Substitutions in a minibinder against a Salinisphaera cyclase/dehydrase

The starting design was a helical minibinder of 93 residues, modelled with three of its helices against a largely hydrophobic patch on a cyclase/dehydrase from Salinisphaera. All structures and binding effects described here were computed, and none was measured.

Target sequence: MAPVVVFGLLHGAVAQAATVEHLTVSRDHKAYVVAARLRVDAPIGPVYAAATDFERLPDYTSMIESTRMIGNNELSSRMRLCVLWYCKTVRQVMRYRLTPRRRIDMTVVPGRGDLSAGQAHWRFAAAKDHATNLRFRARIVPGFWVPPLIGPWAVARALRQQVAATAAAIERLARRRAGLTDKSSS

Starting binder sequence: DELVRALRRILQALMEQLEREYNRGNVGGPAFMAIARRIIAIMMYLVERNPDEDDLRAIENFLRWLRENVDDPEFRAYVDEQLERVRRLRRRR

A model of the two together, with the target as the first chain:
């Protein structure tokens, strides 16, 4: 009786576990190269809409403290990245280009923040069972010293936690917008 | 728990001070070495109380970088001592 009840309670979250299927971080000279694959259990239209709602990003993850859309397809952001027990606040302005339901392309605007250079690319594809596959690639050059105690493995670990949180938030919002609300939402 | 949070705040400030010395080109200077000793002391205190493989790896990476980039013989001897402490803790894990 007791083992069955405990096991049954764990089954209640079956439908909406967004997953980070793969995440790597490497160094190439001063650049950090990030690659990730994600699966989100929601249709591509609502997923893309949630992902491009840039002023909502601080609600998805604590790593993003604030965002502001400014003219000329530019997104200003303030991020706090904590790795192990060291934290750095990073401000940047990125110019973005949107290809509906397929891509988000972003490039760092030089001289407007704490990154010397960078680009980030998201690709969206519909997957089986009304899910969405996301591919992410980024190449980022910090304009600040990265303490030598911080390696790519530590950055990958910290990012995996924040990317997972972001994916889960996008999934919840996308499912709500698609009418696939959680039964506990009453 | 309150002590650990306080030490982490001190570590954050010391790391920012070390960054300033690095940016000034003072790697291996007296201020840089003094700040680095304080950072190492706090990191070793924290990791000896609550050993964690990720923390030990990070500390070892930091110590090796210091050994490669600071020429002062007394400082290098200190770093070698701390490397041995880290390696002993990792063997116990």
């Amino acid at each position: 009786m007791a083992p069955v009840v405990v096991f049954g309670l764990l089954h209640g979250a079956v439908a909406q576990a967004a997953t980070v299927e793969h995440l790597t971080v490497s160094r190439d000279h001063k650049a950090y190269v990030v690659a990730a694959r994600l699966r989100v259990d929601a249709p591509i239209g609502p997923v893309y809409a949630a992902a491009t709602d840039f002023e909502r990003l601080p609600d998805y993850t604590s790593m993003i403290e604030s965002t502001r859309m400014i003219g000329n397809n530019e997104l200003s952001s303030r991020m706090r990245l904590c790795v192990l027990w060291y934290c750095k606040t990073v401000r940047q302005v990125m110019r973005y280009r949107l290809t509906p339901r397929r891509r988000i392309d972003m490039t760092v605007v030089p001289g407007r923040g704490d990154l010397s250079a960078g680009q980030a690319h998201w690709r969206f594809a519909a997957a089986k069972d009304h899910a969405t596959n996301l591919r992410f690639r980024a190449r980022i050059v910090p304009g600040f010293w990265v303490p030598p105690l911080i390696g790519p493995w530590a950055v990958a670990r910290a990012l995996r936690q924040q990317v997972a949180a972001t994916a889960a938030a996008i999934e919840r919002l996308a499912r709500r917008r698609a009418g696939l609300t959680d039964k506990s939402s009453s | 728990d309150e002590l650990v949070r306080a030490l982490r705040r001190i570590l954050q400030a010391l790391m920012e001070q070390l960054e300033r010395e690095y940016n000034r080109g003072n790697v291996g200077g007296p201020a840089f070495m003094a700040i680095a000793r304080r950072i190492i002391a706090i990191m070793m205190y924290l990791v000896e109380r609550n050993p964690d493989e990720d923390d030990l790896r990070a500390i070892e990476n930091f110590l090796r970088w210091l050994r490669e980039n600071v020429d002062d013989p007394e400082f290098r001897a200190y770093v070698d001592e701390q490397l041995e402490r880290v390696r002993r803790l990792r063997r116990r894990r």

Two stretches of the target formed most of the site. The first ran from a loop bearing Leu84 and Trp85 into a strand bearing Tyr86, Cys87 and Lys88. The second ran from a loop containing Trp145, Pro147, Pro148 and Leu149 into a helix bearing Trp153 and Arg157. Binder helices 1 and 3 each reached both stretches, while helix 2 met target Trp85. Each round changed the parent sequence, meaning the best design so far, and was judged against it. All substitutions were in the binder.

In round 1, Leu18→Lys gave a poorer predicted binder. The leucine, in helix 1, had rested against target Trp145, whereas the lysine could not be placed reliably. Replacing a hydrocarbon side chain with a charged one probably spoiled a hydrophobic contact with the indole ring. Leu18 was retained.

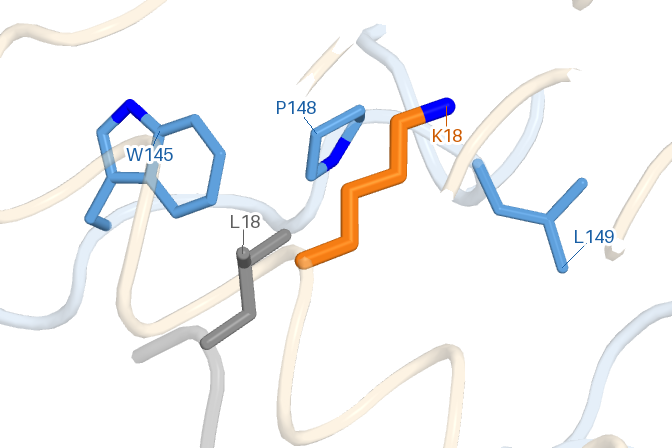
Leu18→Lys is shown with the old side chain in gray, the new one in orange, and target Trp145, Pro148 and Leu149 in blue. Dashes in these pictures mark polar contacts in a single prediction; the discussion ignores those that don't recur across predictions.

Round 2 tried Ala58→Leu, and predicted affinity was about the same. From helix 3, the alanine had touched target Leu84 and Leu149. The leucine kept Leu84 but exchanged Leu149 for target Trp153 and Ala154, so its gains and losses may have cancelled. The parent sequence kept alanine.

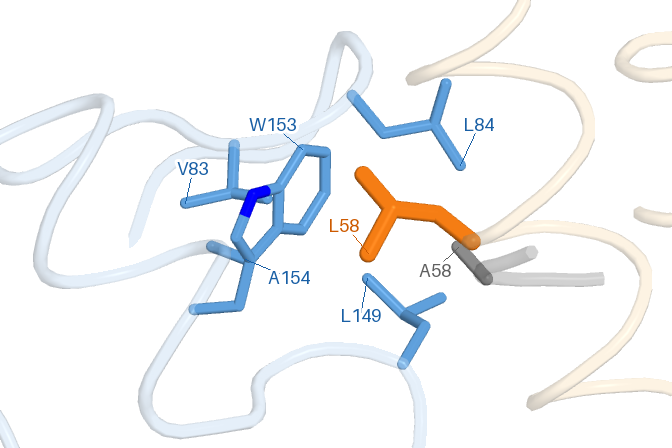
Ala58→Leu is shown with target Leu84, Leu149, Trp153 and Ala154.

Asp55→Glu, in round 3, brought a large predicted gain. The aspartate in helix 3 had lain against target Trp85, while the longer glutamate only grazed target Leu84 and Trp85. Elsewhere, Trp85 gained a contact with binder Met15 and lost one with binder Ile59. The extra methylene may have let the interface settle differently around the tryptophan, but the contacts did not explain the size of the effect. Glu55 entered the parent sequence.

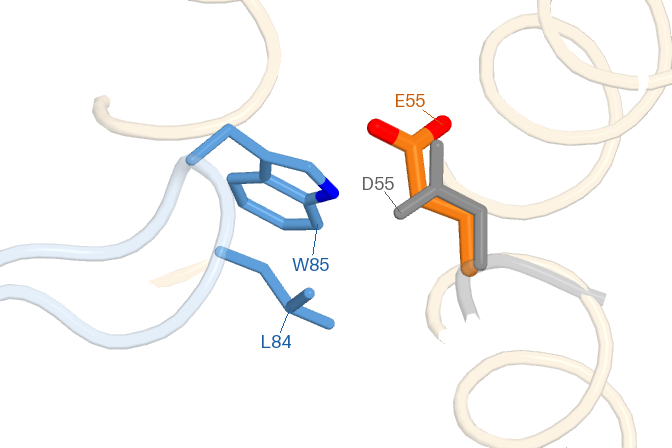
Asp55→Glu is shown with target Leu84 and Trp85.

With Glu19→Gln in round 4, predicted binding was much weaker. The glutamate, in helix 1, had formed a salt bridge with target Lys88 and leaned on target Trp145. Glutamine stayed against Trp145 and hydrogen-bonded to its backbone, but the salt bridge was gone. Because the two side chains are nearly the same size, the lost charge was the likely cause. Glu19 stayed.

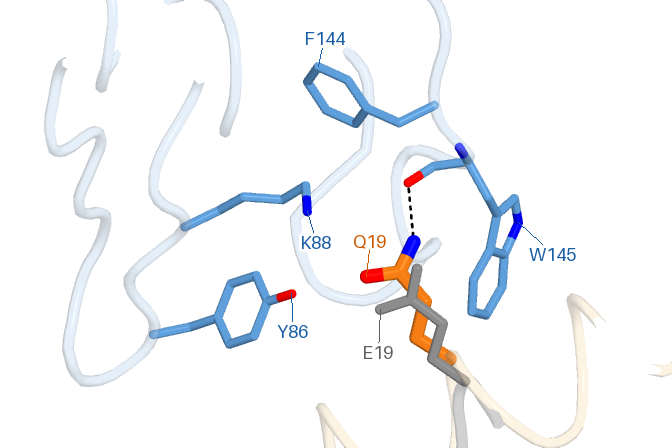
Glu19→Gln is shown with target Tyr86, Lys88, Phe144 and Trp145.

Round 5 introduced Asn61→Arg, which the calculation favored. The asparagine in helix 3 had scarcely reached target Pro148 and Trp153. Arginine made a hydrogen bond to the backbone of Pro148 and lay against target Gly151. Loops often leave backbone carbonyls exposed, and a long side chain ending in hydrogen-bond donors was plausibly well suited to reach one. Arg61 was carried forward.

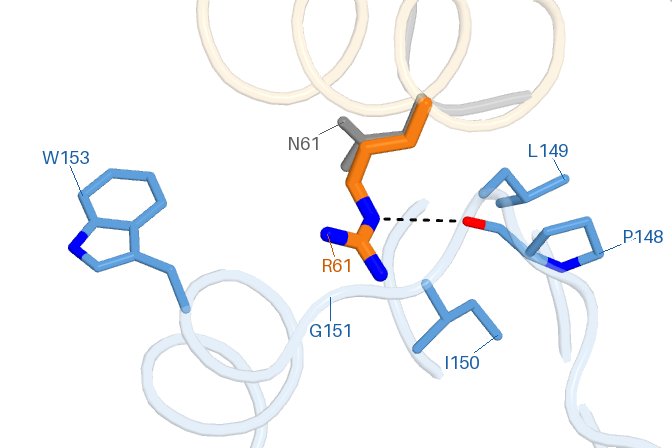
Asn61→Arg is shown with target Pro148, Leu149, Gly151 and Trp153.

Ala58→Val lowered predicted affinity in round 6. In this parent sequence the alanine touched only target Leu149, and valine kept that contact while adding target Leu84. The added contact did not account for the loss. One possibility was that valine, which branches at its beta carbon, suited the helix less well than alanine or leucine. Alanine remained.

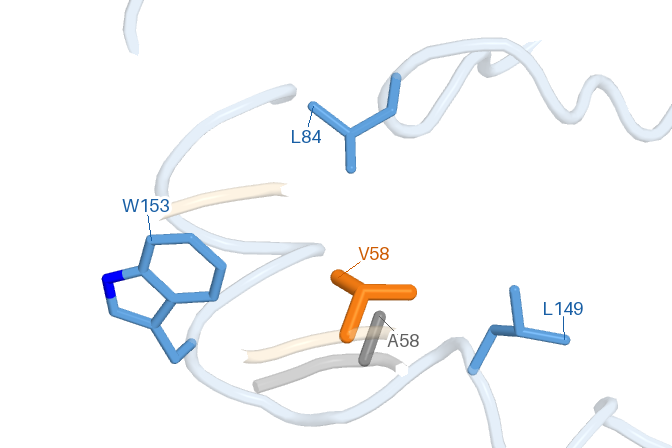
Ala58→Val is shown with target Leu84, Leu149 and Trp153.

Round 7 combined Leu11→Val + Gln12→Phe + Ala58→Val, for a large predicted loss. In helix 1, Leu11 had contacted target Trp85, and Gln12 had lain along target Tyr86 and Cys87, hydrogen-bonding to the Cys87 backbone. Binder Ala58 had touched target Leu149. The positions of all three new side chains were uncertain. Phenylalanine could not have supplied the glutamine's hydrogen bond, and valine at 58 had already been disfavored alone, but the loss could not be divided among the three. None was kept.

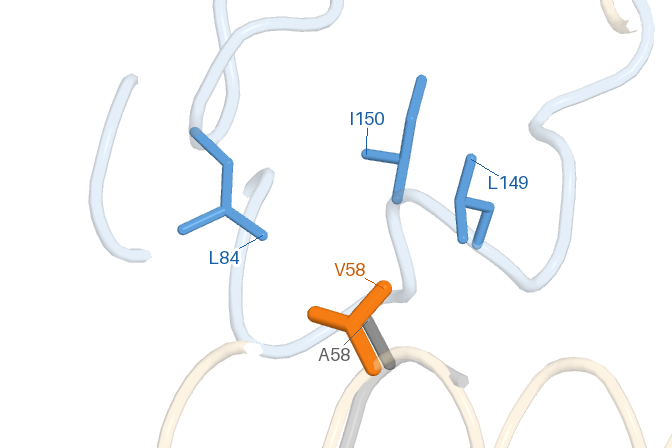
Ala58→Val, one substitution of this round, is shown with target Leu84, Leu149 and Ile150.

In round 8, Tyr22→His + Met43→Tyr + Arg49→Val produced a better predicted binder. His22 in helix 1 preserved the tyrosine's contact with target Trp145 and added a hydrogen bond to it. Tyr43 in helix 2 likewise preserved the methionine's contact with target Trp85 and added a hydrogen bond. Position 49, also in helix 2, had no consistent contact with the target before or after. Binder Glu19 also gained a hydrogen bond to target Tyr86.

A tryptophan offers both a broad nonpolar face and an NH group, so aromatic partners bearing polar atoms may have suited these two sites. No single substitution could be credited from this round, and all three joined the parent sequence.

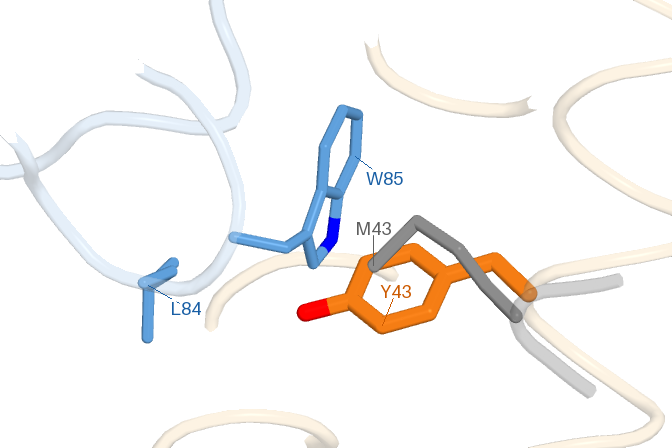
Met43→Tyr is shown with target Leu84 and Trp85.

Leu11→Val + Asp54→Tyr + Arg61→Trp was strongly disfavored by the calculation in round 9. Val11 still reached target Trp85. In helix 3, Tyr54 retained the aspartate's contacts with target Trp153 and Arg157 and added target Leu84, but gave up the salt bridge to Arg157. Trp61 kept the hydrogen bond to the target Pro148 backbone, while trading target Leu149 and Trp153 for Pro152.

The changes spread further. Binder Met15 exchanged target Trp85 for Ile150, and binder Tyr43 reached target Leu149. Binder Gln12 no longer nestled against target Cys87, and binder Glu19 lost its hydrogen bond to target Tyr86. The missing salt bridge and the need to accommodate two bulky rings could both have contributed, as could the shorter side chain at 11. The parent sequence was unchanged.

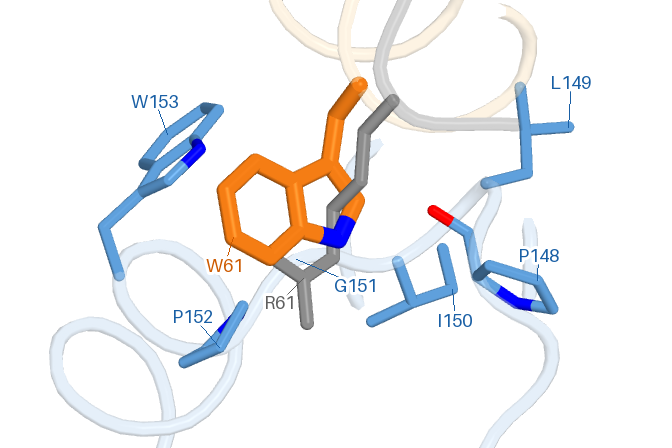
Arg61→Trp is shown with target Pro148, Leu149, Gly151, Pro152 and Trp153.

Round 10 tested Glu55→Ile, and predicted binding was weaker. Isoleucine pressed against target Leu84 and Trp85, which the glutamate had only brushed. Binder Tyr43 gained a hydrogen bond to the target Leu84 backbone and a contact with target Leu149, and binder Leu46 reached Trp85. However, binder Met15 lost both Trp85 and Leu149, and the hydrogen bond from binder Glu19 to target Tyr86 disappeared. A closer fit at position 55 seemed to come at the expense of helix 1. Glu55 was retained.

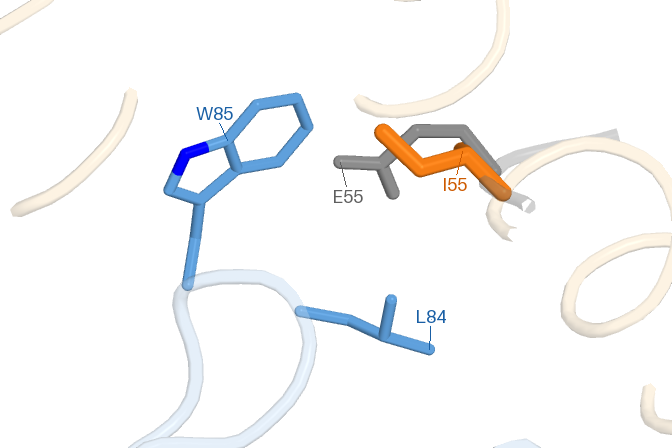
Glu55→Ile is shown with target Leu84 and Trp85.

His22→Tyr, in round 11, left predicted affinity essentially unchanged. This restored the starting residue, which lay against target Trp145 without the histidine's hydrogen bond. That bond therefore appeared to matter little, and the gain in round 8 more likely came from Tyr43, although its effect was never separated from that of Val49. His22 stayed in the parent sequence.

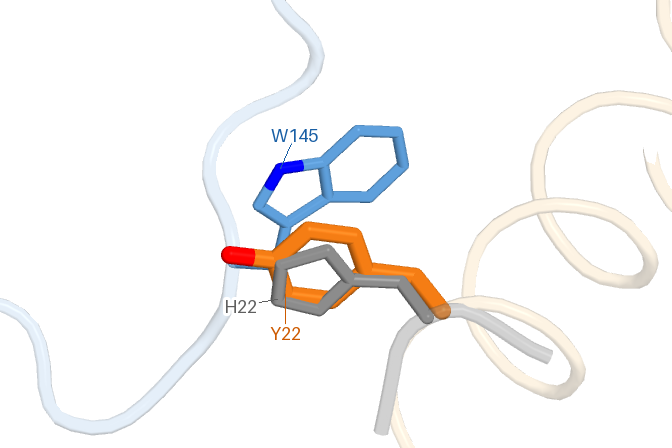
His22→Tyr is shown with target Trp145.

Round 12 brought Leu11→Ala + Glu19→Asp + Glu55→Leu, and predicted affinity was far lower. Ala11 no longer held contact with target Trp85. Asp19 still touched target Trp145 but lost both the salt bridge to target Lys88 and the hydrogen bond to target Tyr86, presumably because it was one methylene too short. Leu55 met Trp85 more fully than the glutamate had, yet that tryptophan lost its contact with binder Met15 and its hydrogen bond with binder Tyr43. Target Leu149 gained binder Tyr43 as a neighbor and lost binder Arg61. Any of the three substitutions could have contributed, and all were discarded.

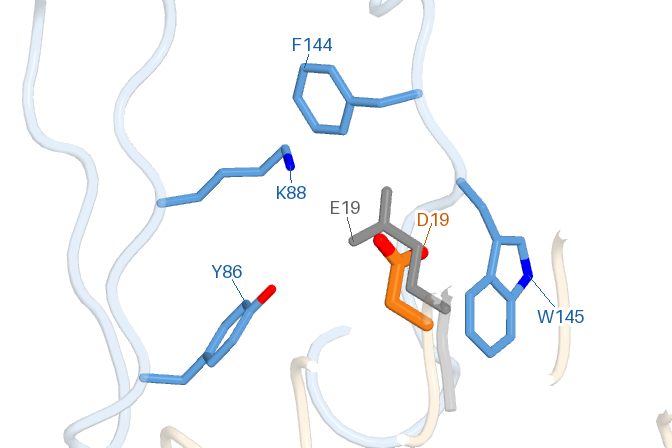
Glu19→Asp is shown with target Tyr86, Lys88, Phe144 and Trp145.

In round 13, Ala58→Met resulted in a predicted loss. Methionine added target Leu84 and Trp153 to the alanine's contact with target Leu149, and binder Glu55 now met Leu84, but binder Glu19 lost its hydrogen bond to target Tyr86. The longer side chain may have shifted how the binder sat. Size alone was an incomplete explanation, since leucine had been tolerated in the starting design, but no larger residue tried here had helped. Ala58 was kept.

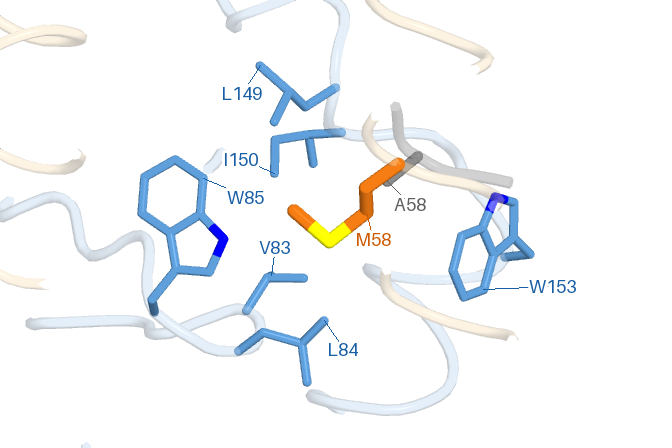
Ala58→Met is shown with target Leu84, Trp85, Leu149 and Trp153.

Arg8→Trp made no appreciable difference to predicted binding in round 14. Both side chains lay against target Trp85 from helix 1. Arginine's flat guanidinium group and aliphatic stem can already pair well with an aromatic ring, so an indole may have had little to add. The parent sequence kept Arg8.

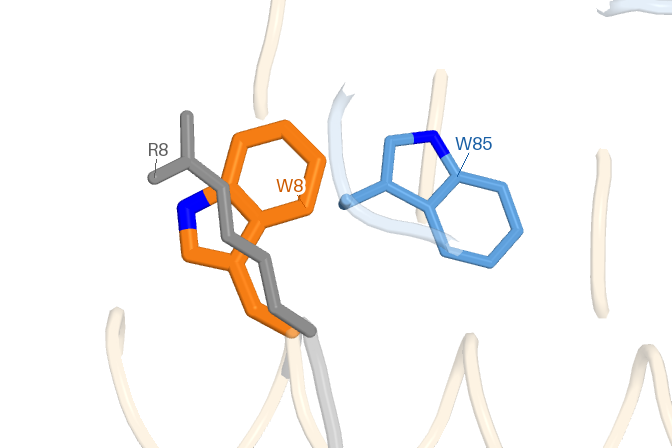
Arg8→Trp is shown with target Trp85.

Round 15 tried Arg61→Glu, which gave a much poorer predicted binder. The arginine had hydrogen-bonded to the target Pro148 backbone and stretched across target Pro148, Leu149, Gly151 and Trp153, although it sat near the like charge of target Arg27. Glutamate removed that repulsion but made only a hydrogen bond to Trp153. A carboxylate cannot donate a hydrogen bond to a backbone carbonyl, and the arginine's fit along the loop apparently outweighed any cost of its charge. Arg61 remained.

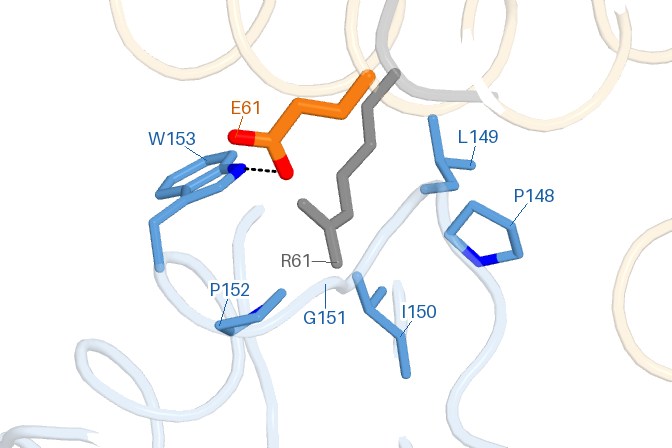
Arg61→Glu is shown with target Pro148, Leu149, Gly151 and Trp153.

The best design overall was the one from round 8, carrying Tyr22→His + Met43→Tyr + Arg49→Val + Asp55→Glu + Asn61→Arg. Its predicted binding was far stronger than that of the starting design, and its interface was modelled with confidence.

Final binder sequence: DELVRALRRILQALMEQLEREHNRGNVGGPAFMAIARRIIAIYMYLVEVNPDEDELRAIERFLRWLRENVDDPEFRAYVDEQLERVRRLRRRR

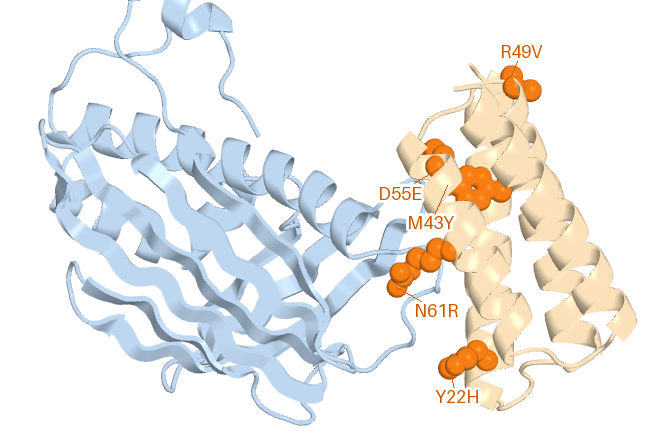
The final complex is shown with the target in pale blue, the binder in pale orange, and the side chains that differ from the start as orange spheres.

Taken together, the predictions favored a binder that covered the target's tryptophans and placed polar groups accurately around them. Target Trp85 was met by binder Arg8, Leu11, Met15 and a hydrogen-bonding Tyr43. Target Trp145 was met by a hydrophobic Leu18, by Trp65, and by either histidine or tyrosine at binder position 22. Binder Phe62 covered target Pro148 and Leu149. The clearest preferences were for glutamate at binder position 19, within reach of target Lys88, for arginine at 61, along the target's Pro148 loop, and for glutamate at 55, despite its light contact. The best design also kept the hydrogen bond from binder Gln12 to the target Cys87 backbone and the salt bridge from binder Asp54 to target Arg157, though neither position was tested alone.

The predictions argued against lysine at binder position 18, removing the charge at 19, reversing it at 61, isoleucine at 55, and valine or methionine in place of the small alanine at 58. Every combination that shortened Leu11 was also disfavored. Added hydrophobic contact was not enough by itself to raise predicted affinity, and it tended to accompany a predicted loss when an existing salt bridge or hydrogen bond was given up.